Target, an Ig-like domain-containing protein from Streptomycetaceae: MTRSAARLAAPLLLALAAFGVATPAHADTTLTAGFGTGACTDDGLMPGKVNVDEFDCSAWASGGTGSYTYAFSGVVNATFRGYMSPDDGWGICNLGQHTTVEVTVTDSAGDTATAQTSFLCGEL

Starting design, a 71-residue minibinder: DDDDDDKIVKEVLLALREIMSEILEEIEKEMLKNLPKGESIKEVEKKLRKIGKGMNEILKEIKEELKEALQ

The predicted pose of the binder on its target:
Amino acid sequence: MTRSAARLAAPLLLALAAFGVATPAHADTTLTAGFGTGACTDDGLMPGKVNVDEFDCSAWASGGTGSYTYAFSGVVNATFRGYMSPDDGWGICNLGQHTTVEVTVTDSAGDTATAQTSFLCGEL
Amino acid sequence: DDDDDDKIVKEVLLALREIMSEILEEIEKEMLKNLPKGESIKEVEKKLRKIGKGMNEILKEIKEELKEALQ
């Protein structure tokens, strides 16, 4: 009479359960960031500044996991100073120059995506 | 000729920007000096941004009027 078969079944069931629980990372849609057409608005004069305009830029994100955080930076002729809303950053630019900005979006999983857009700072 | 007209328009607009920028600075000083109880610096900045945007719209209108007058 062999009773050893029941003793070996428990380790195999635990291995199968662990194998089934250890699924690969789920396939979410790819995190994407962007600026739409006309995403950046010239907000006009600042107090005591003749050659500088305020601007704000609205970004979007899609895909990835969970919620998004938006980090804005100036690439050419732009310095960000804060946020109008979580996805809308504002800054300053020198009048009459081409301006380029970048957004870096981070999702809840820590994945990132970037986008850039350009506009003319002010109108003379 | 057309280059001279563009230069005149630009010079007028820059002069107006200087005046408007100084006015906006004086408004800022008065708002901060008389800051209402419970109002933050962020609320003052928001009001100033709205005024500055209005001034920019006036400058755009003046630019178009000057261009039309010079044609």
């Amino acid at each position: 009479m062999t009773r050893s078969a029941a003793r070996l079944a428990a380790p195999l069931l635990l291995a199968l359960a662990a194998f089934g629980v250890a699924t690969p990372a789920h396939a979410d849609t790819t995190l994407t960031a962007g600026f739409g057409t006309g995403a950046c608005t010239d907000d006009g004069l600042m107090p005591g500044k003749v050659n500088v305009d305020e601007f704000d830029c609205s970004a979007w994100a899609s895909g990835g996991t969970g919620s998004y955080t938006y980090a804005f930076s100036g690439v050419v002729n732009a310095t960000f100073r804060g946020y109008m809303s979580p996805d809308d950053g504002w800054g300053i630019c020198n009048l009459g120059q081409h301006t380029t900005v970048e957004v870096t979006v981070t999702d809840s999983a820590g994945d990132t995506a970037t986008a850039q857009t350009s506009f003319l700072c002010g109108e003379l | 000729d057309d280059d001279d007209d563009d230069k005149i328009v630009k010079e007028v607009l820059l002069a107006l920007r200087e005046i408007m920028s100084e006015i906006l600075e004086e408004i800022e000083k008065e708002m901060l000096k008389n800051l209402p109880k419970g109002e933050s610096i962020k609320e003052v900045e928001k009001k100033l941004r709205k005024i500055g945007k209005g001034m920019n719209e006036i400058l755009k209108e003046i630019k178009e009027e000057l261009k039309e007058a010079l044609q």

The site runs from an acidic strand of the target (Asp42, Asp43, Gly44) through a largely nonpolar loop (Leu45 to Asn51) into another acidic strand (Val52, Asp53, Glu54). The target's Met84, Trp90, Leu95 and C-terminal Leu124 lie nearby. The binder lays helix 1 along the loop, while helix 2 faces the first strand and the C-terminus.

Every structure and outcome here comes from computation, not from laboratory measurement. All mutations are in the binder, and each step is made on the running best and compared with it.

## Step 1: Leu13Val and Glu25Gln

With Leu13Val and Glu25Gln in helix 1, the design ranks worse. Position 13 only grazes target Leu124 in either form, and Gln25 rests on target Pro47 and Gly48 as the glutamate does. These contacts do not explain the drop.

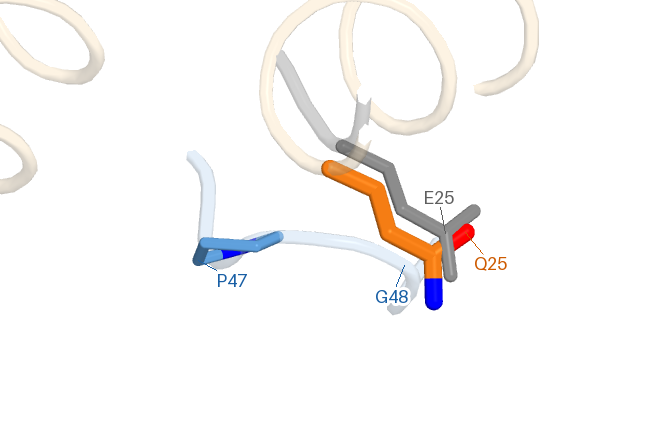
Glu25Gln beside target Pro47 and Gly48, with the old side chain gray, the new one orange and the target's residues blue. Dashes in these pictures mark polar contacts in a single prediction; a bond that most other predictions lack is treated as absent in the text.

## Step 2: Arg49Asn and Lys53Phe

Arg49Asn and Lys53Phe, in helix 2, decrease predicted affinity sharply. Arg49 and Lys53 form salt bridges with target Glu54 and Asp43 respectively, and the variant has no reliable placement. Removing positive charge opposite an acidic surface is the likely cause, though each mutation's share is unknown.

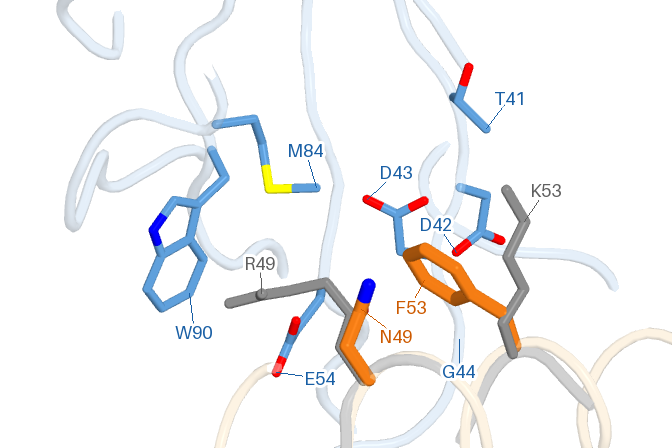
Arg49Asn and Lys53Phe, overlaid on the earlier pose, near target Asp43, Glu54, Met84 and Trp90.

## Step 3: Leu24Val

Leu24Val in helix 1 ranks far worse. Leucine nestles against Leu45, Met46 and Pro47 of the target loop, and with valine the binder's position becomes uncertain. Valine is also nonpolar, but it is shorter and branches next to the backbone, so it probably cannot fill the same space.

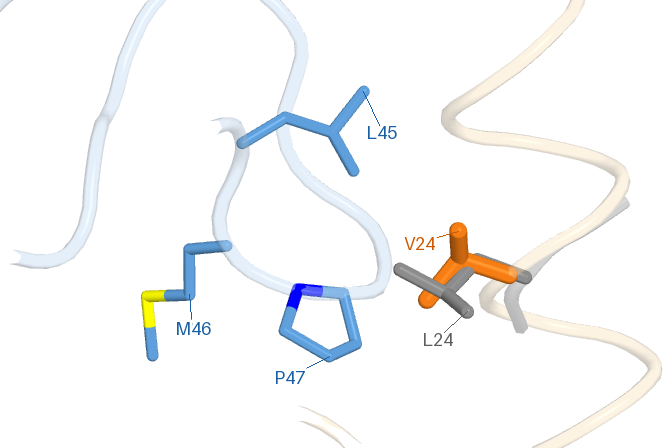
Leu24Val against target Leu45, Met46 and Pro47.

## Step 4: Arg17Lys and Glu25Arg

Predicted affinity decreases with Arg17Lys and Glu25Arg, both in helix 1. Arg17 pairs with target Asp53 and hydrogen-bonds to the backbone of target Val50 and Val52. Lysine keeps the salt bridge and adds another to target Asp42, but loses the backbone bonds, while Arg25 leaves target Pro47. The binder also shifts. Charge alone may not replace arginine's broad hydrogen-bonding head at position 17, although either mutation could be responsible.

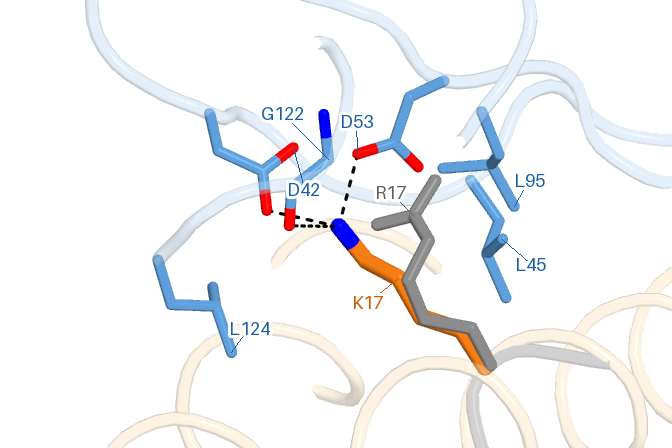
Arg17Lys, with the old binder overlaid on the new pose, among target Asp42, Leu45, Asp53 and Leu95.

## Step 5: Leu24Ile and Lys60Asn

Combining Leu24Ile in helix 1 with Lys60Asn in helix 2 ranks far worse, and no dependable binding mode emerges. Lys60 merely brushes target Glu123, whereas Leu24 sits on the target loop. Suspicion falls on isoleucine, which branches as valine does, but this step does not isolate it.

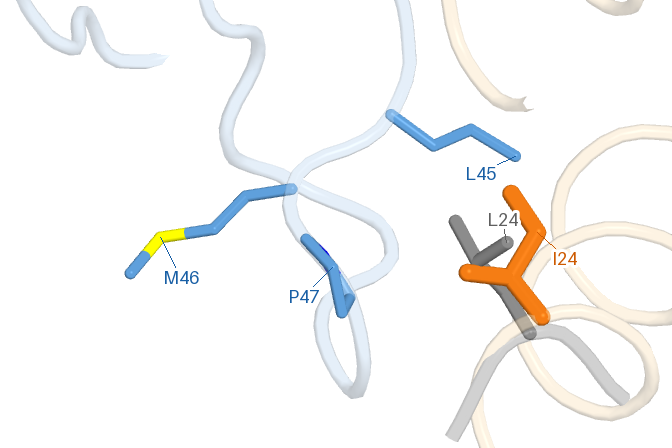
Leu24Ile facing target Leu45, Met46 and Pro47.

## Step 6: Glu11Asp

Glu11Asp leaves the ranking about the same. Neither acid makes lasting contact with the target from this helix 1 position, so the shorter chain presumably matters little. The starting design remains the running best.

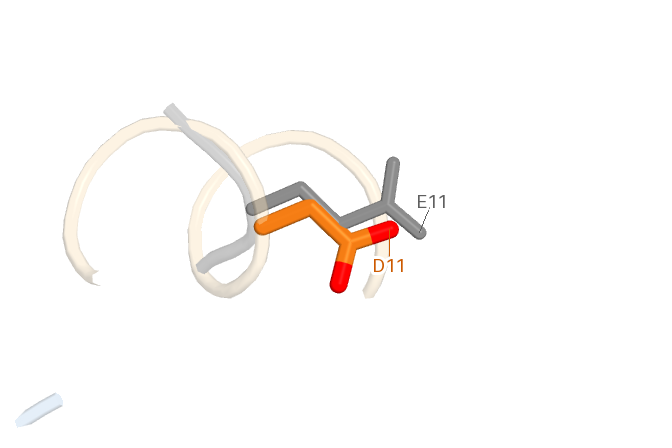
Glu11Asp, with no target residue near enough to draw.

## Step 7: Arg17Leu

Arg17Leu brings a large decrease in predicted affinity. Besides its polar bonds, Arg17 lies against target Leu45 and Leu95. Leucine might suit those neighbours, but it offers neither a salt bridge nor side-chain hydrogen bonds, and the variant cannot be placed with confidence. The polar end of arginine appears to be an anchor.

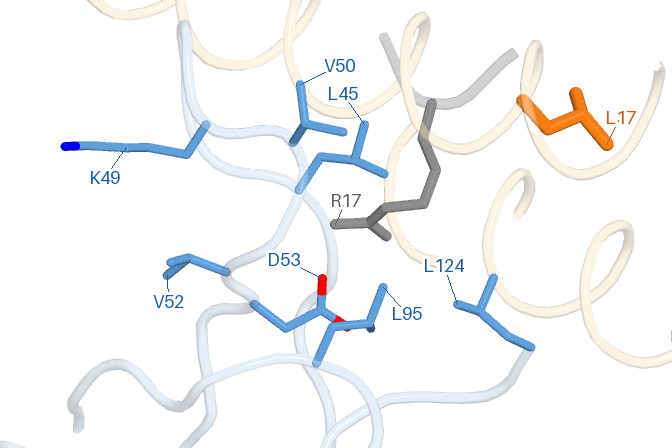
Arg17Leu, overlaid on the earlier pose, near target Leu45, Val50, Val52, Asp53 and Leu95.

## Step 8: Glu25Arg and Asn56Met

The design ranks far worse with Glu25Arg in helix 1 and Asn56Met in helix 2. Beforehand, Glu25 touches target Pro47 and Gly48, and Asn56 touches target Gly44. Afterwards the complex is poorly defined. Arg25 still allows a pose in step 4, which hints that nonpolar methionine suits the acidic strand poorly, without proving it.

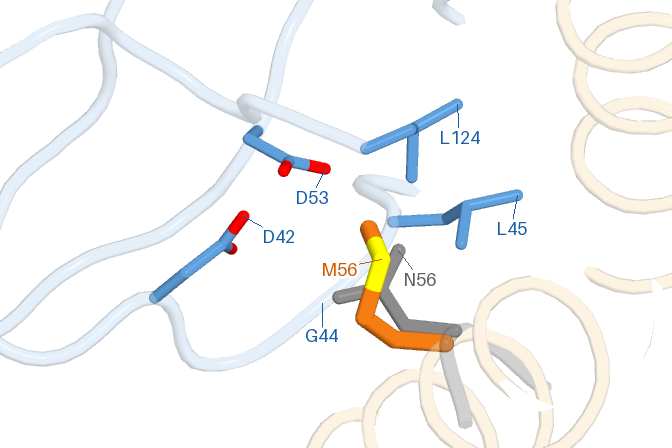
Asn56Met near target Asp42, Gly44, Leu45 and Leu124.

## Step 9: Asn56His

Asn56His ranks better and becomes the running best. Histidine keeps the contact with target Gly44 and also reaches target Asp42 and Leu124. Nearby, binder Gly52 gains a backbone hydrogen bond with target Leu45 and binder Met55 settles against that residue, though binder Lys63 loses its salt bridge to target Glu123. The compact polar ring seems to span the gap between the target's strand and C-terminus.

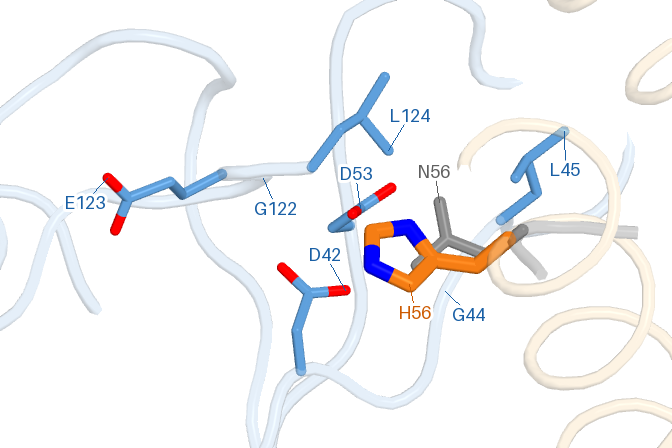
Asn56His among target Asp42, Gly44, Leu45, Glu123 and Leu124.

## Step 10: Glu61Gln

Predicted affinity is essentially unchanged by Glu61Gln, which is not kept. This helix 2 position has no persistent target contact before or after, and its charge appears to matter little.

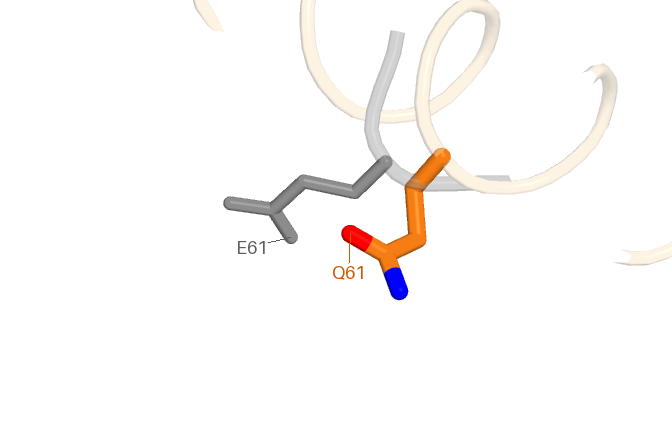
Glu61Gln, with no target residue within drawing range.

## Step 11: Leu59Phe

Leu59Phe in helix 2 ranks about level with the running best, so leucine stays. Both side chains lean on target Leu124. Elsewhere, binder Leu48 gains contact with target Pro47 while binder Glu25 loses it, and such exchanges may cancel out.

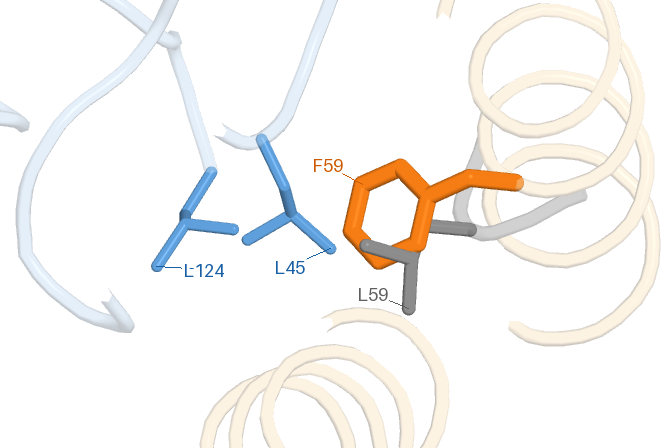
Leu59Phe beside target Leu45 and Leu124.

## Step 12: Glu18Lys and Ser21Val

Glu18Lys and Ser21Val in helix 1 increase predicted affinity, and both carry forward. Position 18 touches target Val50 with either charge. Ser21 hydrogen-bonds to the target loop's backbone, whereas Val21 fits against target Leu45, Gly48, Lys49 and Val50. Nonpolar packing may be worth more here than those bonds, but lysine could also help near an acidic site. The gain comes even though binder Lys53 loses its salt bridge.

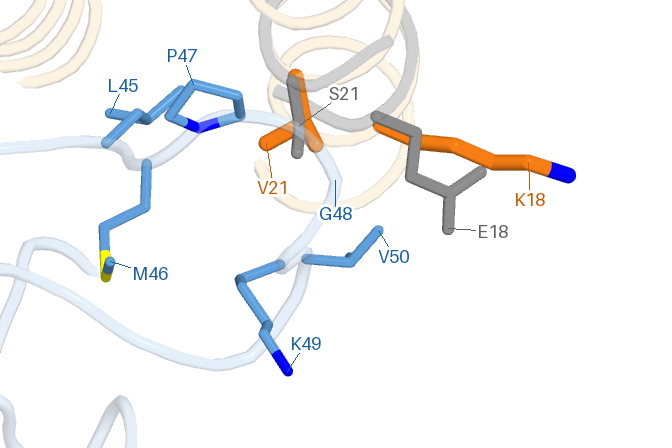
Ser21Val and Glu18Lys along the target loop from Leu45 to Val50.

## Step 13: Leu14Met and Lys67Glu

With Leu14Met in helix 1 and Lys67Glu in helix 2, the design ranks better, and both join the running best. Leu14 rests on target Leu124, while Met14 only skims target Val50, Asn51 and Leu95. Position 67 has no stable contact either way. The benefit may be indirect: binder Lys53 regains its salt bridge to target Asp43, and binder His56 hydrogen-bonds to the backbone of target Glu123. Neither mutation can be credited alone.

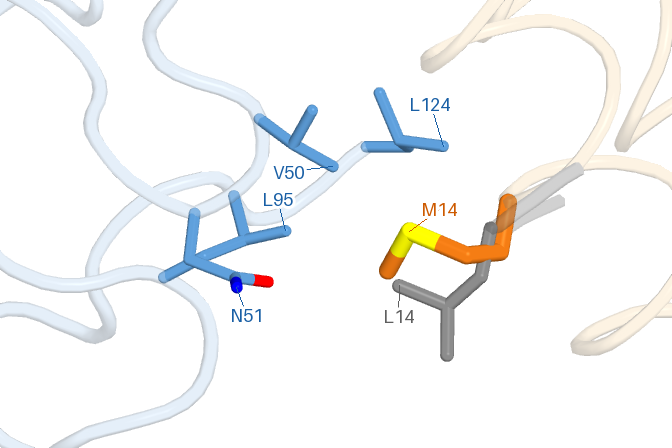
Leu14Met near target Val50, Asn51, Leu95 and Leu124.

## Step 14: Glu22Asn and Glu64Lys

Glu22Asn in helix 1 and Glu64Lys in helix 2 make no clear difference to the ranking and are not kept. Neither position engages the target steadily. Binder His56 loses its hydrogen bond to target Glu123, which suggests that this bond is not decisive.

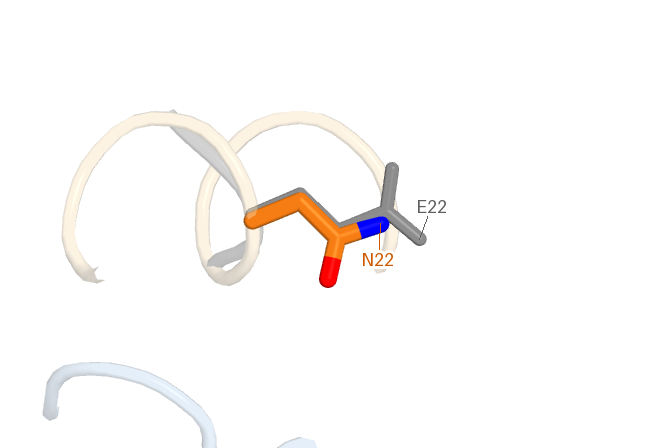
Glu22Asn, with no target residue close enough to show.

## Step 15: Lys53Asn and Lys60Arg

Predicted affinity decreases steeply with Lys53Asn and Lys60Arg in helix 2. Lys53 pairs with target Asp43 and hydrogen-bonds to the backbone of target Asp42, while Lys60 lies against target Leu124. The variant has no trustworthy pose. Arginine preserves the charge at position 60, so the short, neutral asparagine is the likelier cause.

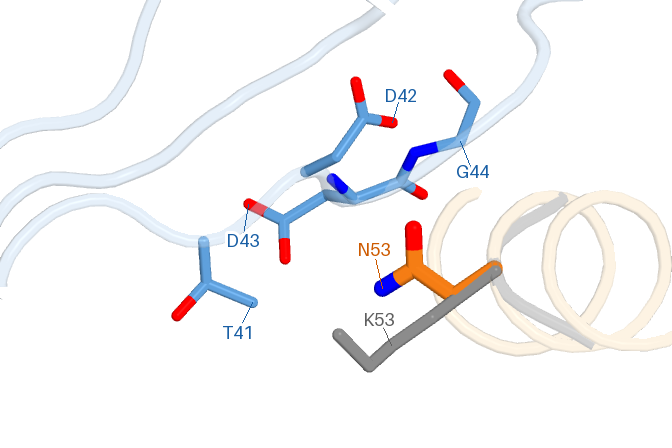
Lys53Asn, overlaid on the earlier pose, beside target Thr41, Asp42, Asp43 and Gly44.

## Step 16: Lys53Glu and His56Tyr

Lys53Glu together with His56Tyr ranks far worse. Both original residues hold the target's acidic strand, and the variant finds no convincing position. Glutamate would probably be repelled by target Asp42 and Asp43, and tyrosine may be too large for the space beside target Gly44. The effects cannot be separated.

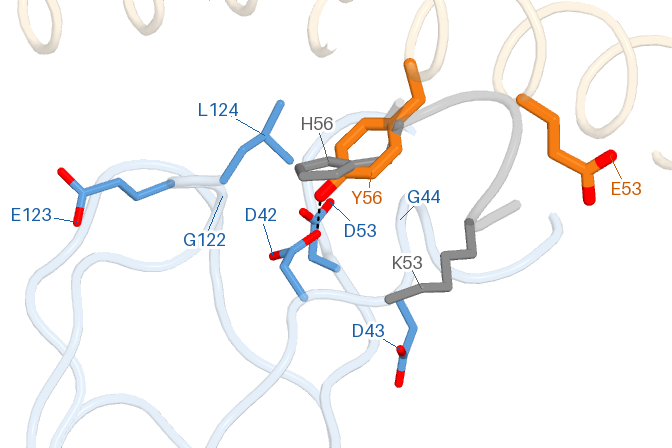
His56Tyr and Lys53Glu near target Asp42, Asp43, Gly44 and Leu124.

## Step 17: Val21Thr and His56Asn

The design carrying Val21Thr and His56Asn ranks worse, and neither is kept. Threonine retains much of valine's fit to the loop but loses target Val50. Asparagine hydrogen-bonds to target Asp42 yet gives up histidine's reach to the target's C-terminus, and binder Leu59, Lys60 and Lys63 part from target Leu124. Step 9 supports a cost for losing histidine, while threonine's share is unknown.

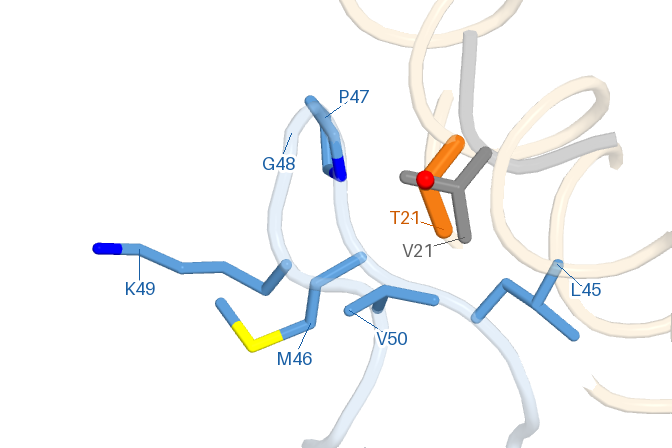
Val21Thr against target Leu45, Gly48, Lys49 and Val50.

## The overall best design

The design from step 13 ranks far better than the start and has a confidently predicted interface. It carries Leu14Met, Glu18Lys, Ser21Val, Asn56His and Lys67Glu.

Final sequence: DDDDDDKIVKEVLMALRKIMVEILEEIEKEMLKNLPKGESIKEVEKKLRKIGKGMHEILKEIKEELEEALQ

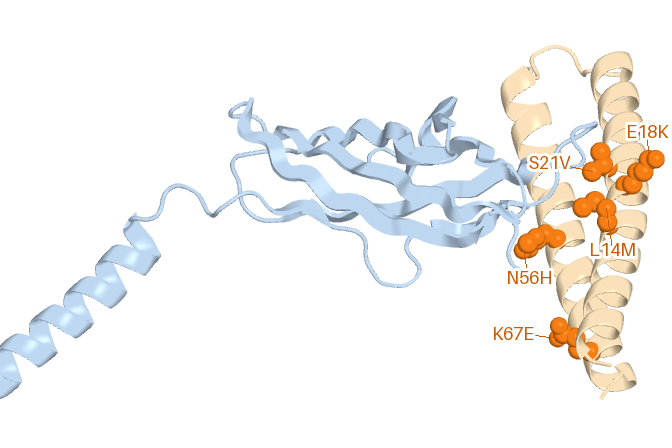
The final complex, with the target pale blue, the binder pale orange and the side chains that differ from the start as orange spheres.

## What this target wants

On helix 1, the predictions favor arginine at position 17, where it joins target Asp53 and the neighbouring backbone, and leucine at 24, against target Leu45 to Pro47. A small nonpolar residue at 21 appears to suit the same loop, though valine's gain comes paired with Lys18. Binder Met20, Met55 and Leu59 complete the nonpolar cover around target Leu45, and binder Glu25 and Glu28 rest on target Pro47.

On helix 2, they favor long, positive side chains at 49 and 53, opposite target Glu54 and Asp43, and histidine at 56, the only gain traced to a single mutation. Binder Gly52 supplies a backbone hydrogen bond to target Leu45, and position 59 accepts leucine or phenylalanine.

The predictions argue most directly against leucine at 17 and valine at 24. Paired mutations also caution against lysine at 17, isoleucine at 24, replacing Glu25, removing the positive charge at 49 or 53, and methionine or tyrosine at 56. The mutations tried at 11, 22, 61 and 64, which lack steady target contact, leave predicted affinity about where it is.